# Designing a minibinder for a fructose-specific PTS IIA component

The target is the PTS system fructose-specific IIA component from Lachnospiraceae.

Target sequence: MELMNEGLVVLDLEAGSKEEVVEKIAGVMDKQGRLEDKEGYVADVLKREEGAPTSIGFLIATPHAKSVHVKEPSLAFARLLEPVQWADEKVQIVFQIAVPDPGQGEKHLEILAKISRKIIHDDFREGLQRATDEKEVLELVL

Starting binder sequence: NKKDELYVKFLKKVFNIFKEEILESDDKALINLIVKLFKILVEDLKKETKDPEAISIFESLLDELEKIEKKKIKNL

Backbone model:
Amino acid sequence: MELMNEGLVVLDLEAGSKEEVVEKIAGVMDKQGRLEDKEGYVADVLKREEGAPTSIGFLIATPHAKSVHVKEPSLAFARLLEPVQWADEKVQIVFQIAVPDPGQGEKHLEILAKISRKIIHDDFREGLQRATDEKEVLELVL
Amino acid sequence: NKKDELYVKFLKKVFNIFKEEILESDDKALINLIVKLFKILVEDLKKETKDPEAISIFESLLDELEKIEKKKIKNL
Repeated sequence: MELMNEGLVVLDLEAGSKEEVVEKIAGVMDKQGRLEDKEGYVADVLKREEGAPTSIGFLIATPHAKSVHVKEPSLAFARLLEPVQWADEKVQIVFQIAVPDPGQGEKHLEILAKISRKIIHDDFREGLQRATDEKEVLELVL
Repeated sequence: NKKDELYVKFLKKVFNIFKEEILESDDKALINLIVKLFKILVEDLKKETKDPEAISIFESLLDELEKIEKKKIKNL
């Protein structure tokens, strides 16, 4: 199963909090057959957020979990309609990562590193903000 | 400049995420991989700036993660 497809891309997502963002993106992942237990996965992501919030600057957050509640490695993208407060900064771009546990522990870190290496480039970030359809996002990310 | 400040803030945030992953792992190979991935990111960032203070901070964060790696592995 592919890491990311058009069904895992959400443009102009409405949400008022970090928790609502994570839950709504998990709903998208669940619709794409990626989760065994959506609520369990959300709880795992939010527990992980308590340790080290994943707002990483540039209006970007990378909420993630290794979870027994995940069927397949998945990367979802959301651009929020309005920025949301996420720990000590605002976030408008969200890369949410789901990885099955156990047996694939390094996969989420490889995904995080790949995305991080793209985030440092202005044209990548600007492209995400300008994208008008899901295919444009896939072409930038993949 | 302001872009260099954003890069420093960005790398500090990624550092904290990777540090937590190291501290939570019992797998030596995974811990080594985390530090290798962070080093690659640091080397990419060093190409994006000429500011010696930003570069010094990037290198300091890598050195700190390597120290955490060594301490964690010693305690496994």

All structures and outcomes here come from a structural model, so they are plausible predictions that no experiment has checked.

## Mutant 1

What does K3R, early in the binder's first helix, do to the starting design?

Result: It is predicted to diminish binding, so the starting design remains the reference. K3 forms a salt bridge with target D122. Arginine keeps the positive charge, yet the mutant cannot be placed reliably on the target, and the contacts do not explain why.

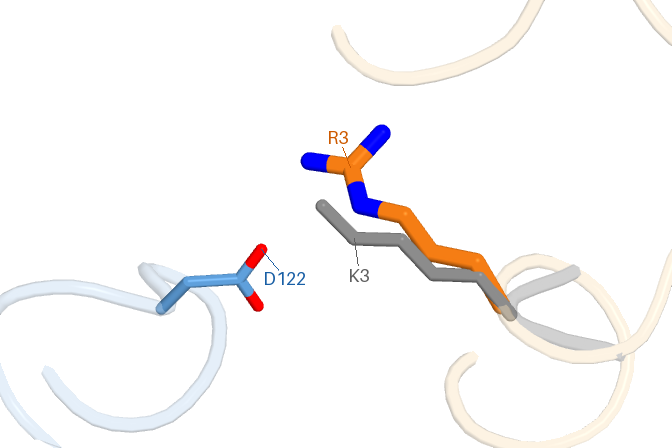
K3R laid onto the earlier pose near target D122, with the old side chain gray, the new one orange and target residues blue. Throughout, dashed lines are the polar contacts of just the one model drawn; the text follows the consensus of the predictions, so the two can differ.

## Mutant 2

How does I40L, in the binder's second helix, compare with the reference?

Result: The modelled interface improves, and this mutant becomes the reference. I40 rests against target R117, which leucine only grazes. Elsewhere, binder F18 gains contact with target A113, while binder L33 leaves target E106. The benefit may come from a small shift in how the helices sit.

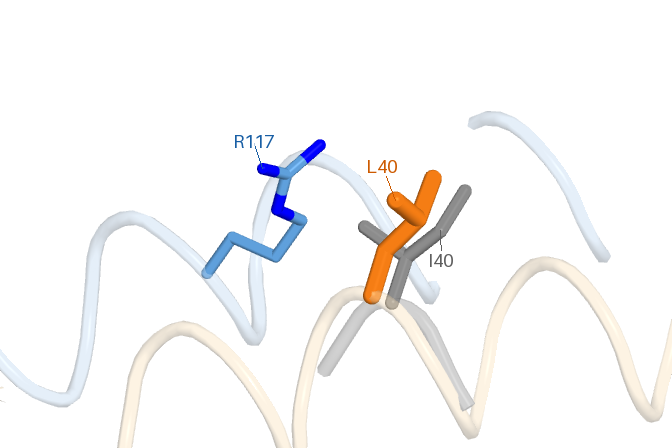
I40L beside target R117.

## Mutant 3

What follows from E21H in the first helix?

Result: Predicted binding is essentially unchanged, and the reference stays. E21 forms a salt bridge with target R48, hydrogen-bonds to H108 and touches L109. Histidine instead hydrogen-bonds to R48 and H64, still touching L109. One set of polar contacts apparently substitutes for another.

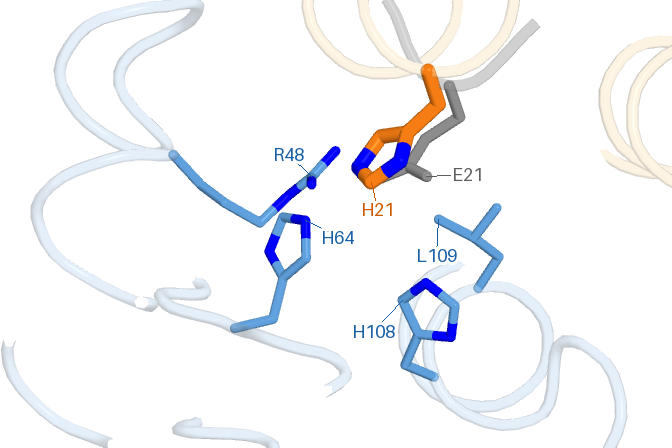
E21H with target R48, H64, H108 and L109.

## Mutant 4

How does the binder respond to I34L in the second helix?

Result: This mutant is expected to be a much weaker binder and is discarded. I34 lies against target L109, and with leucine the model finds no dependable arrangement of the complex. The two side chains are equally large and both hydrophobic, so the position of the branch may matter.

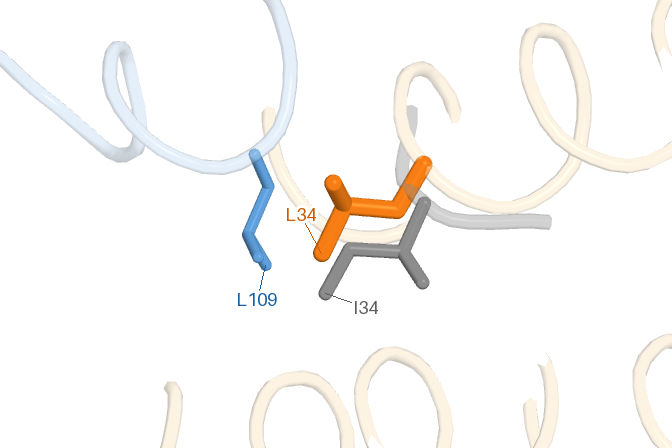
I34L beside target L109.

## Mutant 5

What happens when K13D reverses a charge in the first helix?

Result: The modelled interface holds about level, and the reference stays. K13 touches target I56 and forms salt bridges with D88 and E89, whereas aspartate makes no lasting target contact. The binder also adopts a different pose, so the tie does not show that those bridges are dispensable in the original one.

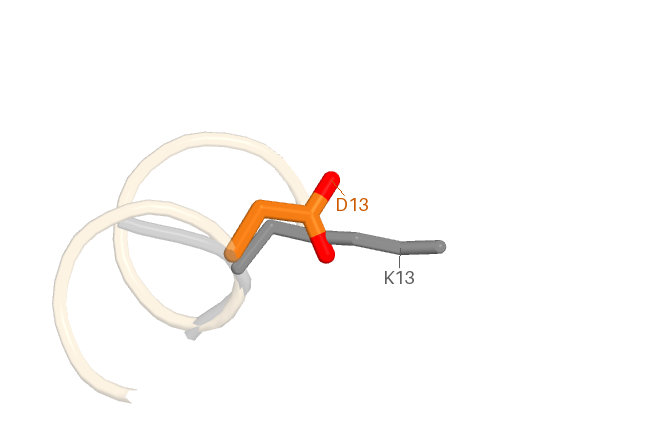
K13D, with the old binder laid onto the new pose and no target residue close enough to draw.

## Mutant 6

What is the effect of E20Y in the first helix?

Result: It is predicted to boost binding greatly and becomes the reference. E20 forms a salt bridge with target R48, touches G51 and A52, and hydrogen-bonds to the A52 backbone. Tyrosine gives up these polar bonds and lies against all three residues. Its broad ring probably covers this patch better than a carboxylate does.

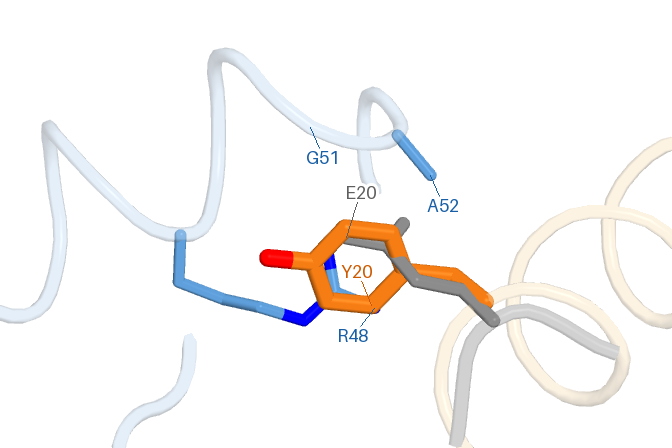
E20Y with target R48, G51 and A52.

## Mutant 7

How does L45D, in the second helix, fare?

Result: The modelled interface deteriorates sharply, and the replacement is dropped. L45 sits against target I120, which aspartate scarcely reaches. The hydrogen bond from binder E21 to target H108 also disappears. Placing a charge beside a hydrophobic side chain is likely costly.

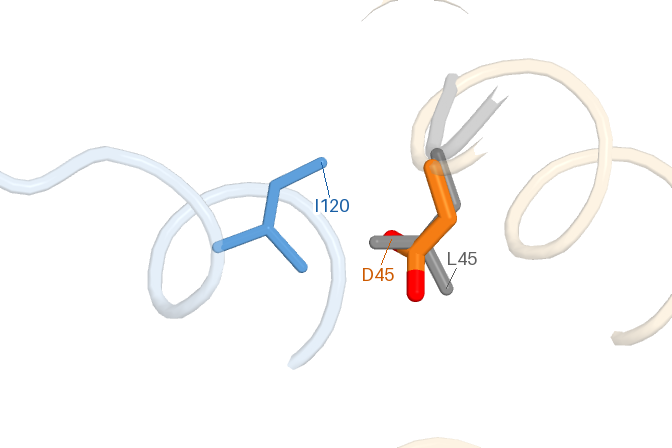
L45D beside target I120.

## Mutant 8

What does Y7L, in the first helix, do to the complex?

Result: A weaker binder is expected, so Y7 stays. Both side chains touch target F58 and I120, but only tyrosine hydrogen-bonds to the I120 backbone. Binder E48 gains contact with I120, and binder L40 loses target R117. The missing hydrogen bond is a plausible cause of the decline.

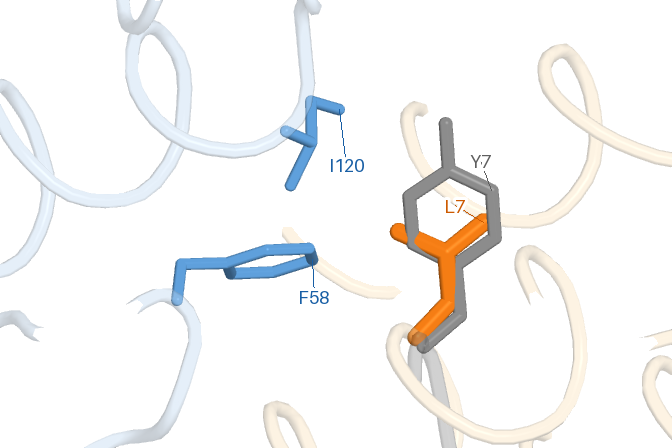
Y7L with target F58 and I120.

## Mutant 9

What comes of L41S in the second helix?

Result: The replacement is predicted to diminish binding and is not kept. L41 nestles against target S116 and R117, while serine just brushes R117. Binder V14 also loses contact with target I56. The small polar side chain probably leaves this space underfilled.

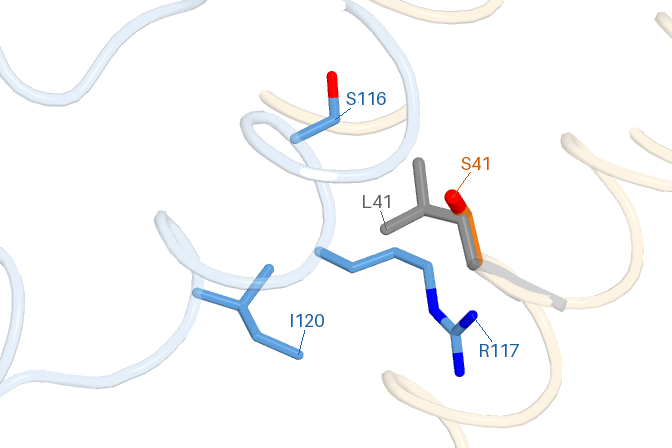
L41S with target S116, R117 and I120.

## Mutant 10

How does L41R compare with the reference?

Result: The modelled interface deteriorates, so L41 stays. Arginine keeps leucine's contacts with target S116 and R117 and adds hydrogen bonds to S116 and the A113 backbone. However, it brings a positive charge near R117, and binder Y7 and V14 lose target I120 and I56, respectively. Together with serine, this suggests that the site prefers a medium-sized nonpolar residue.

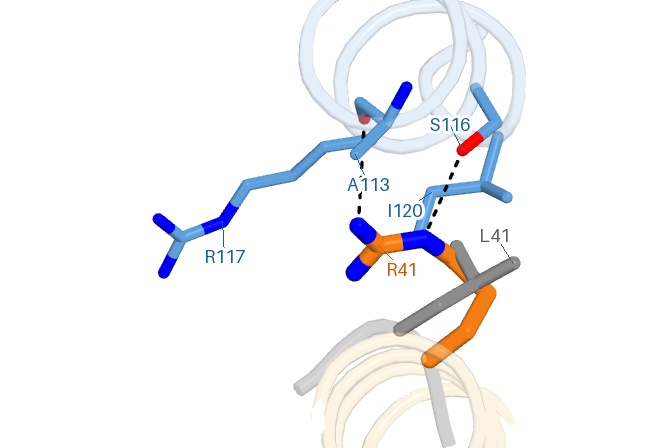
L41R with target A113, S116, R117 and I120.

## Mutant 11

What is the outcome of I17A in the first helix?

Result: Predicted binding falls steeply, and the reference is retained. I17 presses against target T54, and with alanine the binder's placement becomes uncertain. Trimming the side chain to a methyl group may remove support that holds this helix on the target.

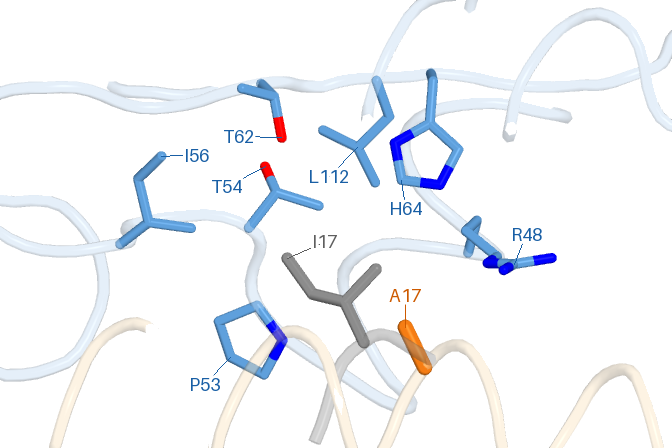
I17A with target R48, P53, T54, I56, T62, H64 and L112.

## Mutant 12

How does V14R, in the first helix, affect the design?

Result: The mutant is expected to be a far weaker binder and is set aside. V14 touches target I56. Arginine keeps that contact and adds hydrogen bonds to target T62 and S116, but these probably cannot repay the cost of fitting a long, charged side chain into valine's space.

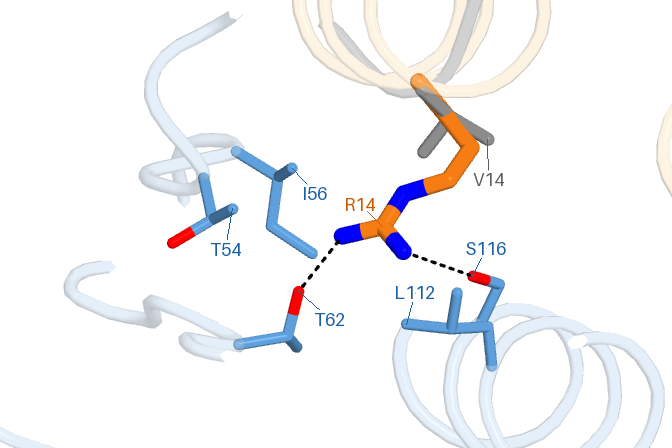
V14R with target T54, I56, T62, L112 and S116.

## Mutant 13

What happens with K9H in the first helix and L30I in the second?

Result: Together they are predicted to boost binding, and the double mutant becomes the reference. H9 trades lysine's salt bridge with target E89 for a hydrogen bond and close contact with that residue. L30 lies against target G105, E106 and L109, whereas I30 only skims E106. Binder K13 gains a hydrogen bond to target S55, and binder F18 loosens from target A113. Neither replacement is tested alone, so the credit cannot be divided.

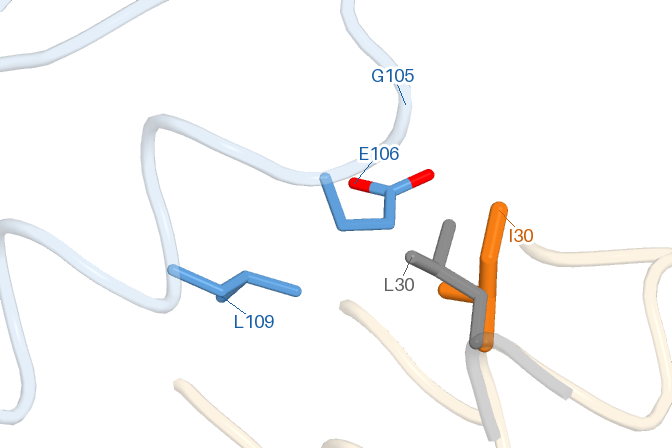
L30I with target G105, E106 and L109.

## Mutant 14

How do F18W and Y20T, both in the first helix, fare together?

Result: The modelled interface deteriorates, and neither is kept. F18 hardly meets target A113, while tryptophan contacts both L112 and A113. Threonine retains only a trace of Y20's contact with target R48 and A52, and binder E24 gains a salt bridge with R48. Losing the tyrosine ring is a reasonable suspect given mutant 6, but tryptophan may also contribute.

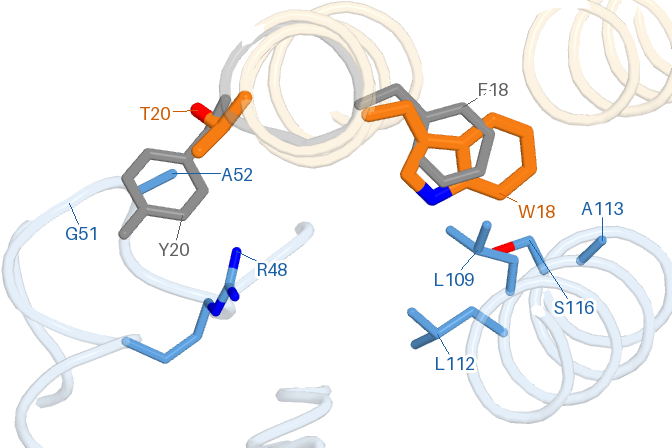
F18W and Y20T with target R48, G51, A52, L109, L112, A113 and S116.

## Mutant 15

What does F18E do on its own?

Result: It is predicted to diminish binding severely, so F18 stays. Although F18 makes only marginal contact with target A113, the glutamate mutant has no reliably modelled position on the target. The ring may support the binder's own fold or shield a hydrophobic surface, roles that a charged residue fills poorly.

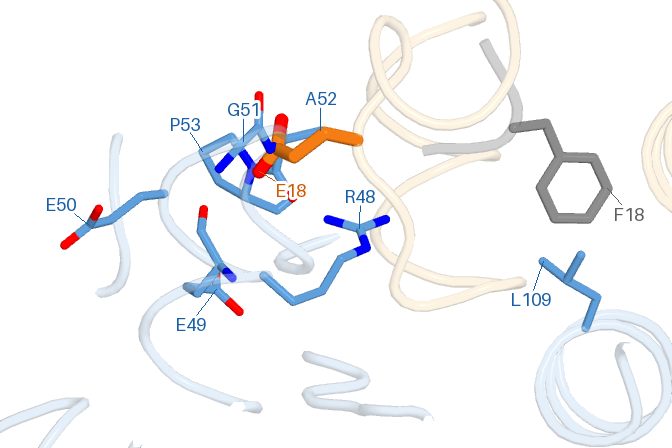
F18E laid onto the earlier pose, with target R48, E49, E50, G51, A52, P53 and L109.

## Mutant 16

What follows when E21D shortens an acidic side chain in the first helix?

Result: The mutant is expected to bind about as well as the reference, which stays. Aspartate keeps the salt bridge with target R48 and the contact with L109, but loses E21's hydrogen bond to H64. As with histidine, the position seems tolerant of a polar residue that still reaches R48 and L109.

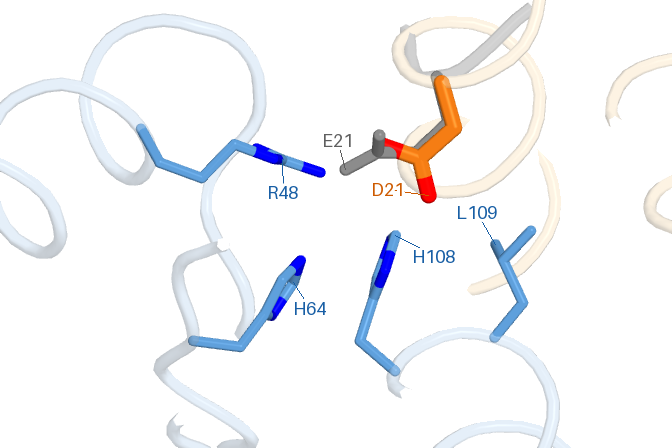
E21D with target R48, H64, H108 and L109.

## The final design

The best design overall is mutant 13, which carries K9H, E20Y, L30I and I40L. It is expected to be a much stronger binder than the starting design, and its interface is modelled with confidence.

Final binder sequence: NKKDELYVHFLKKVFNIFKYEILESDDKAIINLIVKLFKLLVEDLKKETKDPEAISIFESLLDELEKIEKKKIKNL

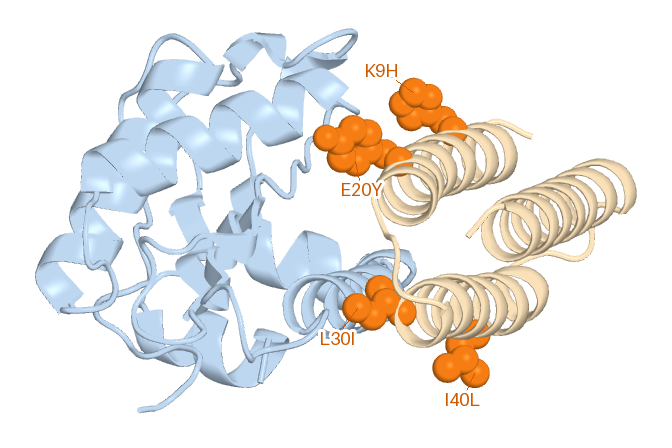
The final complex, with the target pale blue, the binder pale orange and the side chains that differ from the start as orange spheres.

## What this target wants from a binder

The predictions favor a largely hydrophobic face spread over two binder helices. In the first, V14 and I17 provide branched, nonpolar contacts with target I56 and T54, while Y7 meets target F58 and I120 and hydrogen-bonds to the I120 backbone. Binder F10, never varied, also covers this patch. An aromatic Y20 over target R48, G51 and A52 gives the largest predicted gain, and binder F18 matters despite its slight contact.

In the second helix, the model prefers isoleucine at 34 against target L109, leucine at 40 and 41 beside target R117, and leucine at 45 against target I120.

Polar positions vary in tolerance. Binder position 21 accepts glutamate, aspartate or histidine near target R48, while position 3 favors lysine over arginine near target D122. Binder H9 and I30 are supported only as a pair.

The predictions argue against charges at binder positions 14, 18, 41 and 45, even where they add hydrogen bonds, and against shrinking I17 or L41. They also warn against assuming that similar side chains are interchangeable, since swapping isoleucine for leucine improves the modelled interface at 40 and badly damages it at 34.